# Designing a minibinder against a SUN domain-containing protein

The starting design was a 69-residue minibinder that lay against a SUN domain-containing protein from Salmoninae, pairing its strands with the target's through backbone hydrogen bonds.

Target sequence: MTVALSHPVHVTHVTMEHISTAVSPTGHIDSAPKDFAVYGMTTDSEEGTLLGTFMFNQAGDPIQTFKLPNPNSVYRYVELRILSNWGHQDYTCVYRFRVHGQMPSA

Starting design: DEDELDRLVKEVLDPELNFRARIYLRKEGPNRVVIIIVLYPANDEDEPAKLKKGTRIKFNIDLEAFLSQ

Folding the sequences together gives this model.
Amino acid sequence: MTVALSHPVHVTHVTMEHISTAVSPTGHIDSAPKDFAVYGMTTDSEEGTLLGTFMFNQAGDPIQTFKLPNPNSVYRYVELRILSNWGHQDYTCVYRFRVHGQMPSA
Amino acid sequence: DEDELDRLVKEVLDPELNFRARIYLRKEGPNRVVIIIVLYPANDEDEPAKLKKGTRIKFNIDLEAFLSQ
């Protein structure tokens, strides 16, 4: 999943949110994302800079925020790449993803 | 809950990929922004979007237009 921002942004954090579905019939969220990577790009090419790799913990809070280790550059594109899930073989459920950033023009 | 501060800036419906997306922007000060991407199935707003492995989705947003308001 790629977002073209149309403006340079210092990306500082990302937030992954999954609906807990407090009523999961099995008590498991197998389709929840597990490992994911965030890339930044300055053009629409497929060549991105890895900003970090994170794990969404299905047993943790339904809203998990991750700090990027080195937010020292600006990007016009941000890519979320889901690498694995918590056991679902067919798909991964994605509900809400947030990109937190600062505008460099101040 | 601060949902009234979020501005809907883009809505995408793609029935071929069986998803919908709503993109909100939140301004958190003079130079801070949060981009909020909410995914749903194309025909069911109360469930998360189901994405097959290798699905590629691109969204274009206009931060400059949002910030110039």

Binder strand 3 (around positions 33 to 39) ran along target Y95 to G101, and strand 4 met target Y91 to V94. Strand 5 paired with the target's N-terminal strand, while a helix covered target L5, H7 and M103. All structures and effects on binding described here came from computation, not experiment.

Changes are numbered by binder position. Each step was compared with the working design, the best so far, and was discarded unless noted.

## The paired strands

Step 1 changed V to Y at position 33, L to I at 39, Y to R at 40 and R to Q at 56. Binder V33 had paired with target G101, and L39 with target Y95 while packing on V94; the others lacked steady contacts. The design ranked worse. Binder Y33 reached target M103, but the pose shifted, I39 scarcely met the target, and I35 and I37 lost packing. Disturbed strand pairing probably outweighed the new contacts.

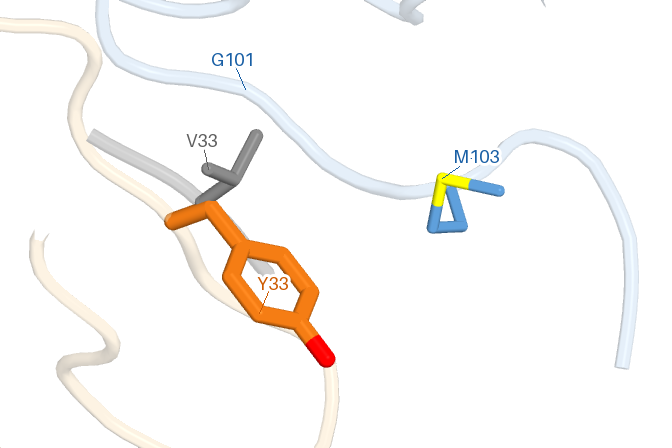
V to Y at position 33 near target G101 and M103, with the old side chain gray, the new one orange and target residues blue. Dashes in these pictures mark polar contacts in a single prediction; the text follows the consensus of the predictions, so the two can differ.

Step 2 changed I to V at positions 35 and 37, and K to R at 50. The old side chains had touched target L5 and V99, M1 and V3, and Y91, respectively. The set was predicted to be neutral. Both valines kept their backbone bonds, though of their packing only the contact with target M1 survived, and binder R50 still lay on target Y91. Valine suits strands well, which may explain the tolerance.

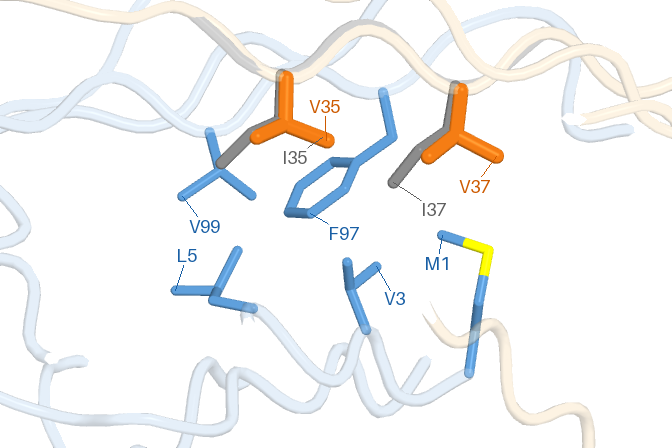
I to V at positions 35 and 37, with target M1, V3, L5, F97 and V99.

Step 3 changed R to K at position 32, A to V at 49 and L to A at 51. Binder R32 had grazed target G101 and Q102, A49 had paired with target V94, and L51 had packed on that valine. Computed binding went down. Binder K32 gained target Q102, but V49 lost the backbone bond and A51 the packing, suggesting a loosened strand 4.

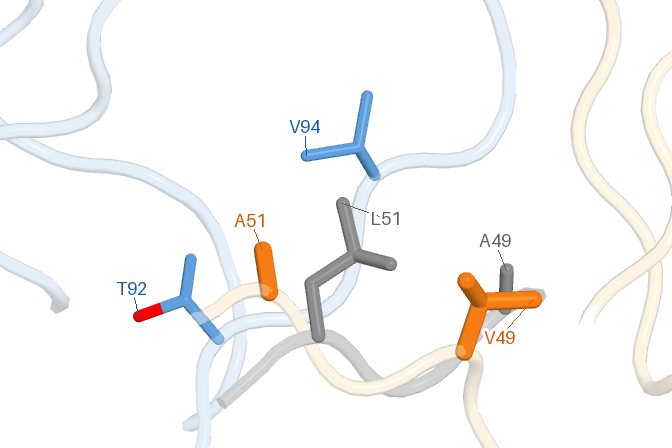
A to V at position 49 and L to A at 51, with target T92 and V94.

Step 4 changed L to E at position 13, I to V at 35, Y to F at 40 and I to V at 61. Only the isoleucines had steady contacts: 35 against target L5 and V99, and 61 against target V3 and L5. The ranking was about the same. Both valines gave up this packing but held their hydrogen bonds, which apparently mattered more.

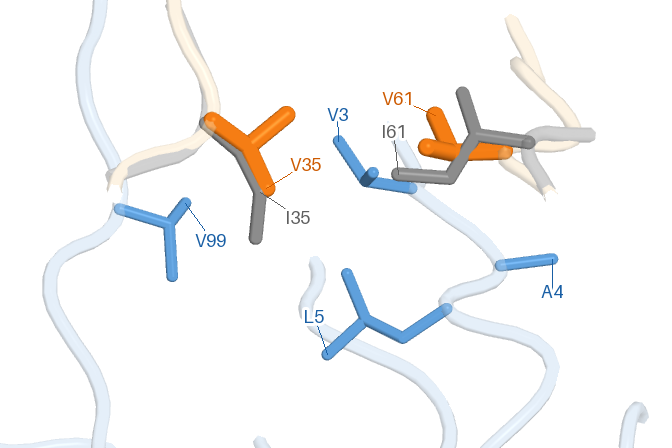
I to V at positions 35 and 61, with target V3, A4, L5 and V99.

## Strand 3 and the target's arginines

Step 5 changed E to P at position 4, N to D at 31 and I to T at 36. Binder E4 had no steady contact, N31 had paired with target M103, and I36 had lain on target R96 and R98. Predicted binding was stronger, and this became the working design. Binder T36 kept the packing and added a hydrogen bond to target R98. Threonine, branched like isoleucine but polar, plausibly suited the arginines, though its effect was not isolated.

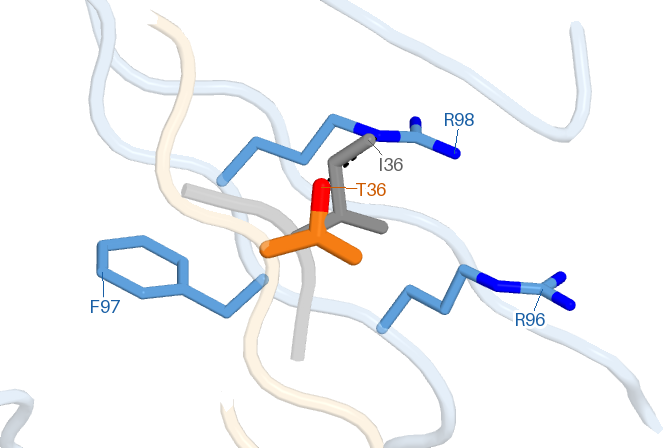
I to T at position 36, with target R96, F97 and R98.

Step 6 changed D to I at position 31, I to N at 37 and P to N at 48. These had paired with target M103, paired with F97, and packed on C93 and Y95, respectively. The design ranked far worse. Binder N48 lost contact, and strand 3 slid out of register: I31 now paired with target G101, and N37 with V94 and Y95. Removing nonpolar anchors may have allowed the slip.

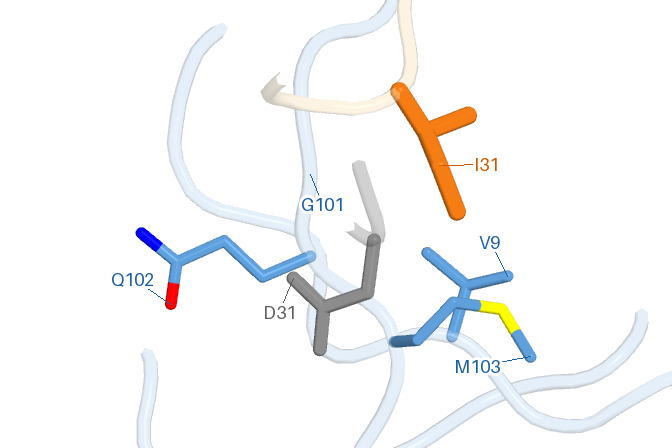
D to I at position 31, with the old binder laid onto the new pose, near target V9, G101, Q102 and M103.

## Strands 4 and 5

Step 7 changed V to I at position 34, L to Q at 51, I to V at 61 and F to L at 66. Binder V34 had touched target R98 and H100, and L51 target V94; I61, in this working design, had no steady contact, nor had F66. The result was predicted to bind more weakly. Binder V61 bonded to target A4 and S6, but Q51 lost the V94 packing, as alanine had, hinting that position 51 needed a sizeable nonpolar group.

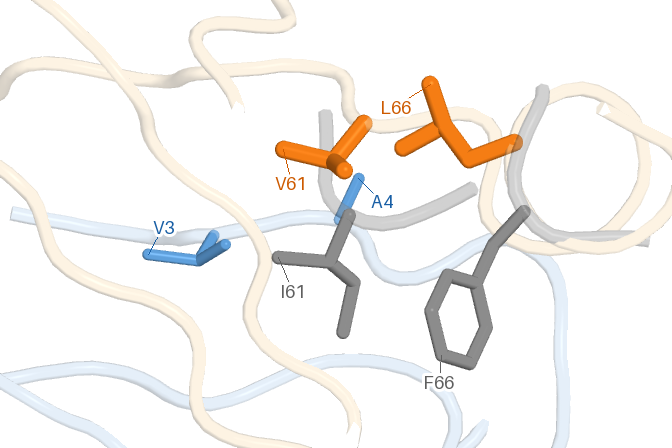
I to V at position 61 and F to L at 66, with the old binder laid onto the new pose, near target V3 and A4.

Step 8 changed A to K at position 49, R to Q at 56 and K to A at 58. Binder A49 had paired with target V94, R56 had sat near the like-charged target R81, and K58 had formed a salt bridge with target D44. The combination was predicted to be deleterious. The backbone bond survived and the repulsion disappeared, so the lost salt bridge was a plausible cause.

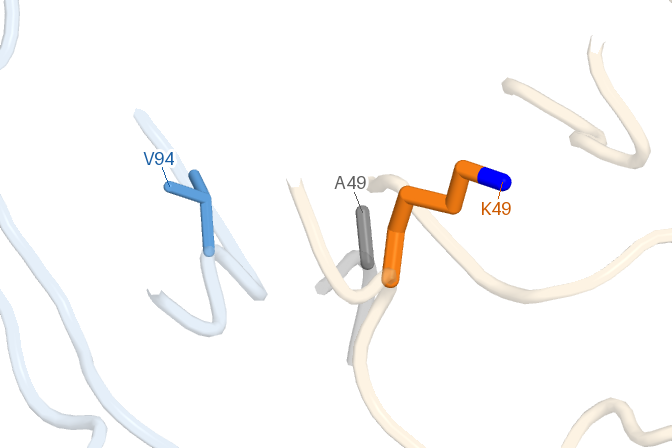
A to K at position 49, with target V94.

Step 9 changed L to Q at position 39, A to I at 49, K to A at 50 and R to D at 56. Binder L39 and A49 had met target V94, K50 had lain on target Y91, and R56 had been near target R81. Predicted binding was weaker. Binder Q39 and A50 retained their contacts, but I49 lost its backbone bond, as valine had. A branched side chain there may have hindered close pairing.

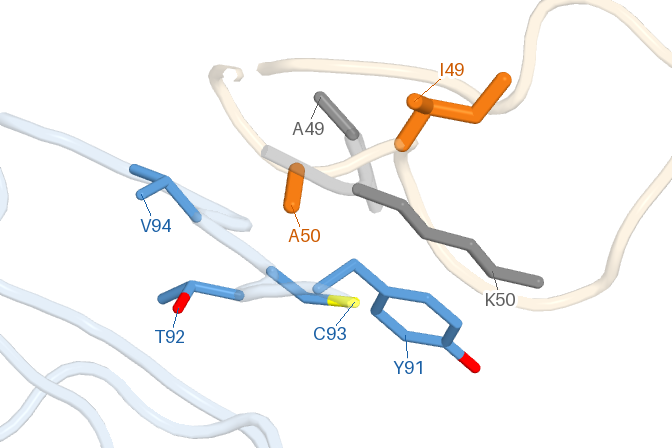
A to I at position 49 and K to A at 50, with target Y91 through V94.

Step 10 changed V to T at position 38, K to R at 58 and I to V at 61. Binder V38 had packed on target Y95 and R96, K58 had bridged to target D44, and I61 had lacked steady contact. Computed binding went up, giving a new working design. Binder T38 hydrogen-bonded to target R96, R58 kept the salt bridge, and V61 paired with target A4 and S6. The added hydrogen bonds probably helped, although V61 had brought no gain in earlier combinations.

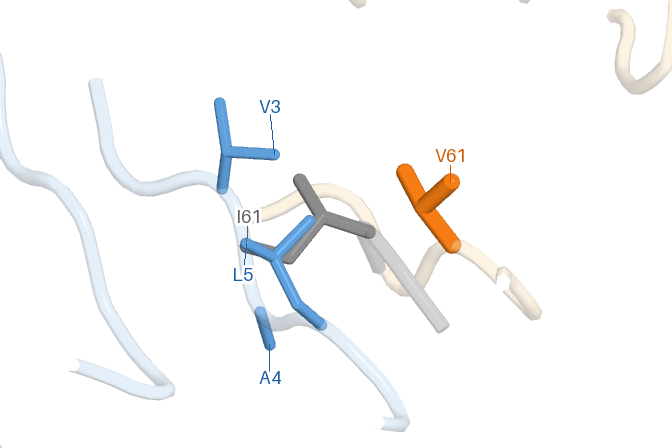
I to V at position 61, with the old binder laid onto the new pose, near target V3, A4 and L5.

## The helix, the binder's N-terminus and the strands between

Step 11 changed D to K at position 1, E to R at 47, N to D at 60 and L to Q at 63. The first three had only brushed target R96, I19 and A4, whereas binder L63 had packed on target L5 and bonded to S6. Computed binding fell sharply. Binder Q63 lost both contacts, and its neighbours lost bonds to target S6. A polar side chain probably suited this nonpolar patch poorly.

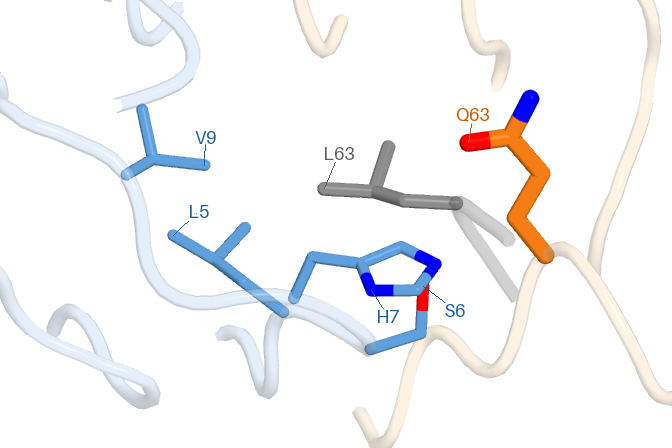
L to Q at position 63, with target L5, S6, H7 and V9.

Step 12 changed E to D at position 2, I to M at 37 and L to I at 67. These had formed a salt bridge with target R96, packed on M1 and V3, and touched M103, respectively. The design ranked worse. Binder D2 and I67 lost contact, and M37 packed on target F97 in a shifted pose. Methionine's longer, unbranched chain may have fitted less well.

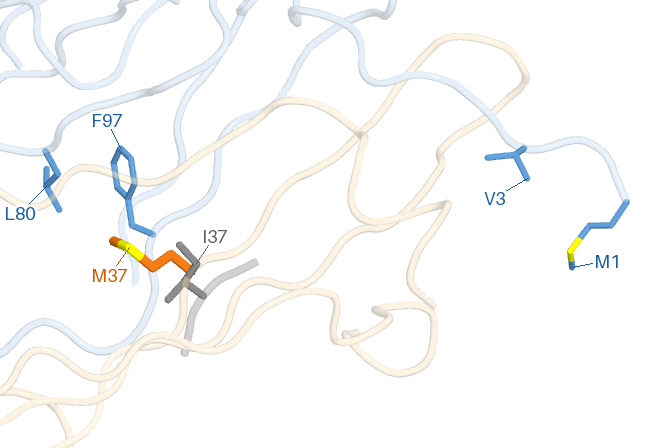
I to M at position 37, with target M1, V3, L80 and F97.

Step 13 changed D to Q at position 1, E to L at 2, I to V at 37 and N to D at 60. Binder D1 had grazed target R96, E2 had bridged to it, I37 had touched target M1 and V3, and N60 had brushed target A4. The set was predicted to be beneficial and became the working design. Binder Q1 made backbone hydrogen bonds to target E17 and R98, and L2 packed on target R96. Since V37 had been part of a neutral step and D60 gained nothing, the newly anchored N-terminus was the likelier explanation.

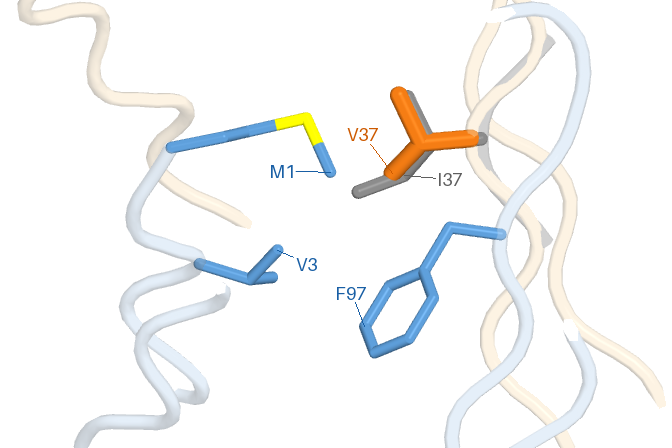
I to V at position 37, with target M1, V3 and F97.

Step 14 changed I to V at position 35, K to R at 50 and L to I at 63. The old residues had packed on target L5 and V99, on Y91, and on L5, H7 and M103, respectively. Predicted binding was essentially unchanged. Binder V35 again shed its packing, while I63 lost a bond to target S6 but covered the same patch, suggesting that nonpolar character was what counted there.

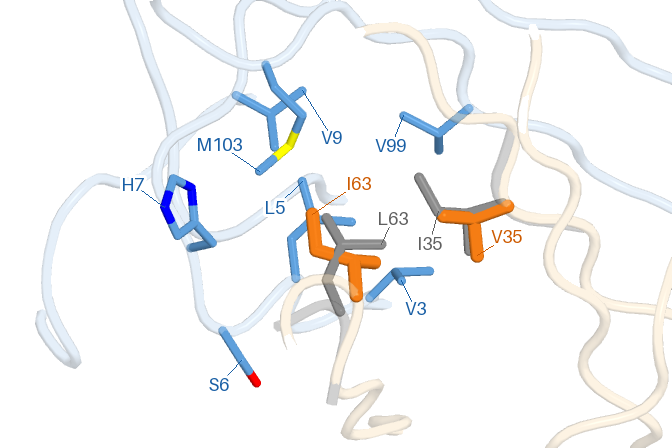
L to I at position 63 and I to V at 35, with target residues including L5, H7, V99 and M103.

Step 15 changed L to R at position 2, T to V at 38 and V to I at 61. Binder L2 had packed on target R96, T38 had hydrogen-bonded to it, and V61 had bonded to target A4 and S6. The design was predicted to bind much more weakly. Binder I61 gained packing, but V38 lost the hydrogen bond, R2 lost contact and Q1 lost its bonds. An arginine near the target's arginines may have repelled the N-terminus.

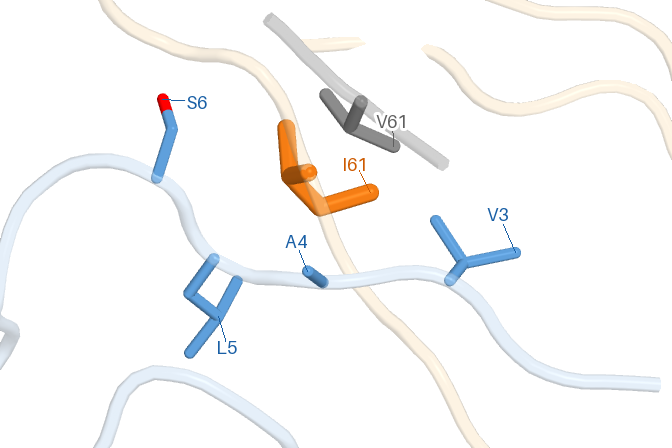
V to I at position 61, with target V3, A4, L5 and S6.

Step 16 changed I to K at position 35, A to L at 49 and D to Q at 62. Binder I35 had packed on target L5 and V99, A49 had paired with target V94, and D62 had grazed target S6. The result ranked far worse. Strand 3 slipped register, binder K35 paired with target G101, and the N-terminal contacts vanished. Avoiding burial of lysine's charge could have driven the shift.

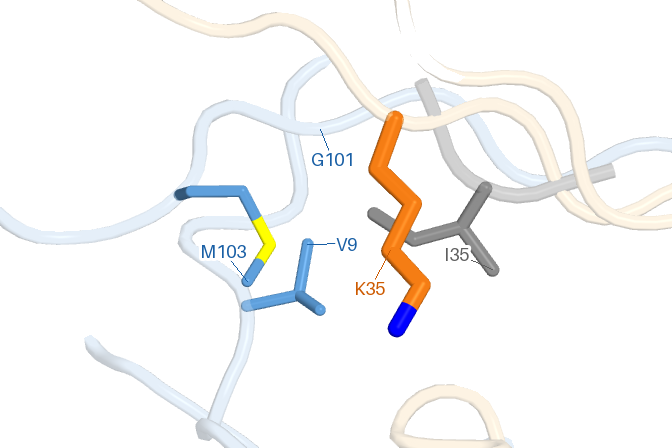
I to K at position 35, with the old binder laid onto the new pose, near target V9, G101 and M103.

## The whole interface

The best design came from step 13 and also carried the changes of steps 5 and 10. It ranked far better than the start, with a confidently predicted interface.

Final design: QLDPLDRLVKEVLDPELNFRARIYLRKEGPDRVVITVTLYPANDEDEPAKLKKGTRIRFDVDLEAFLSQ

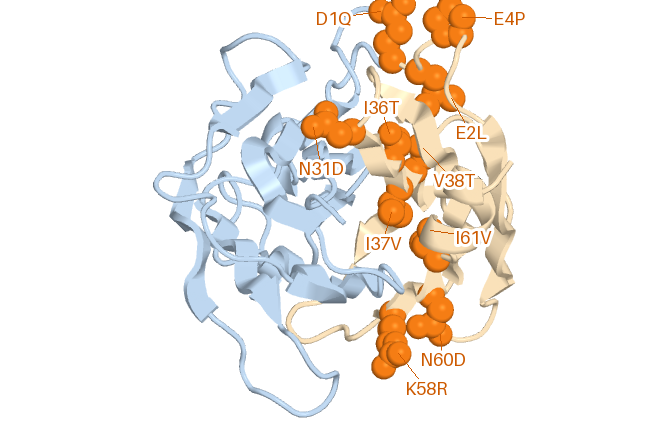
The final complex, with the target pale blue, the binder pale orange and side chains that differ from the start as orange spheres.

The predictions favored a binder that kept its strands in register with target T92 to M103 and T2 to A4. Binder positions 35 and 37 suited isoleucine or valine, facing the target's nonpolar residues, while 36 and 38 suited threonine, bonding to target R98 and R96. Also favored were alanine at 49, leucine at 39 and 51 against target V94, a positive charge at 58 for target D44, valine at 61, leucine or isoleucine at 63, and glutamine and leucine at 1 and 2.

Because changes came in groups, these preferences remained inferences. The predictions argued against polar or charged side chains at binder positions 35, 37, 51 and 63, larger ones at 49, and positive charge at the N-terminus beside the target's arginines.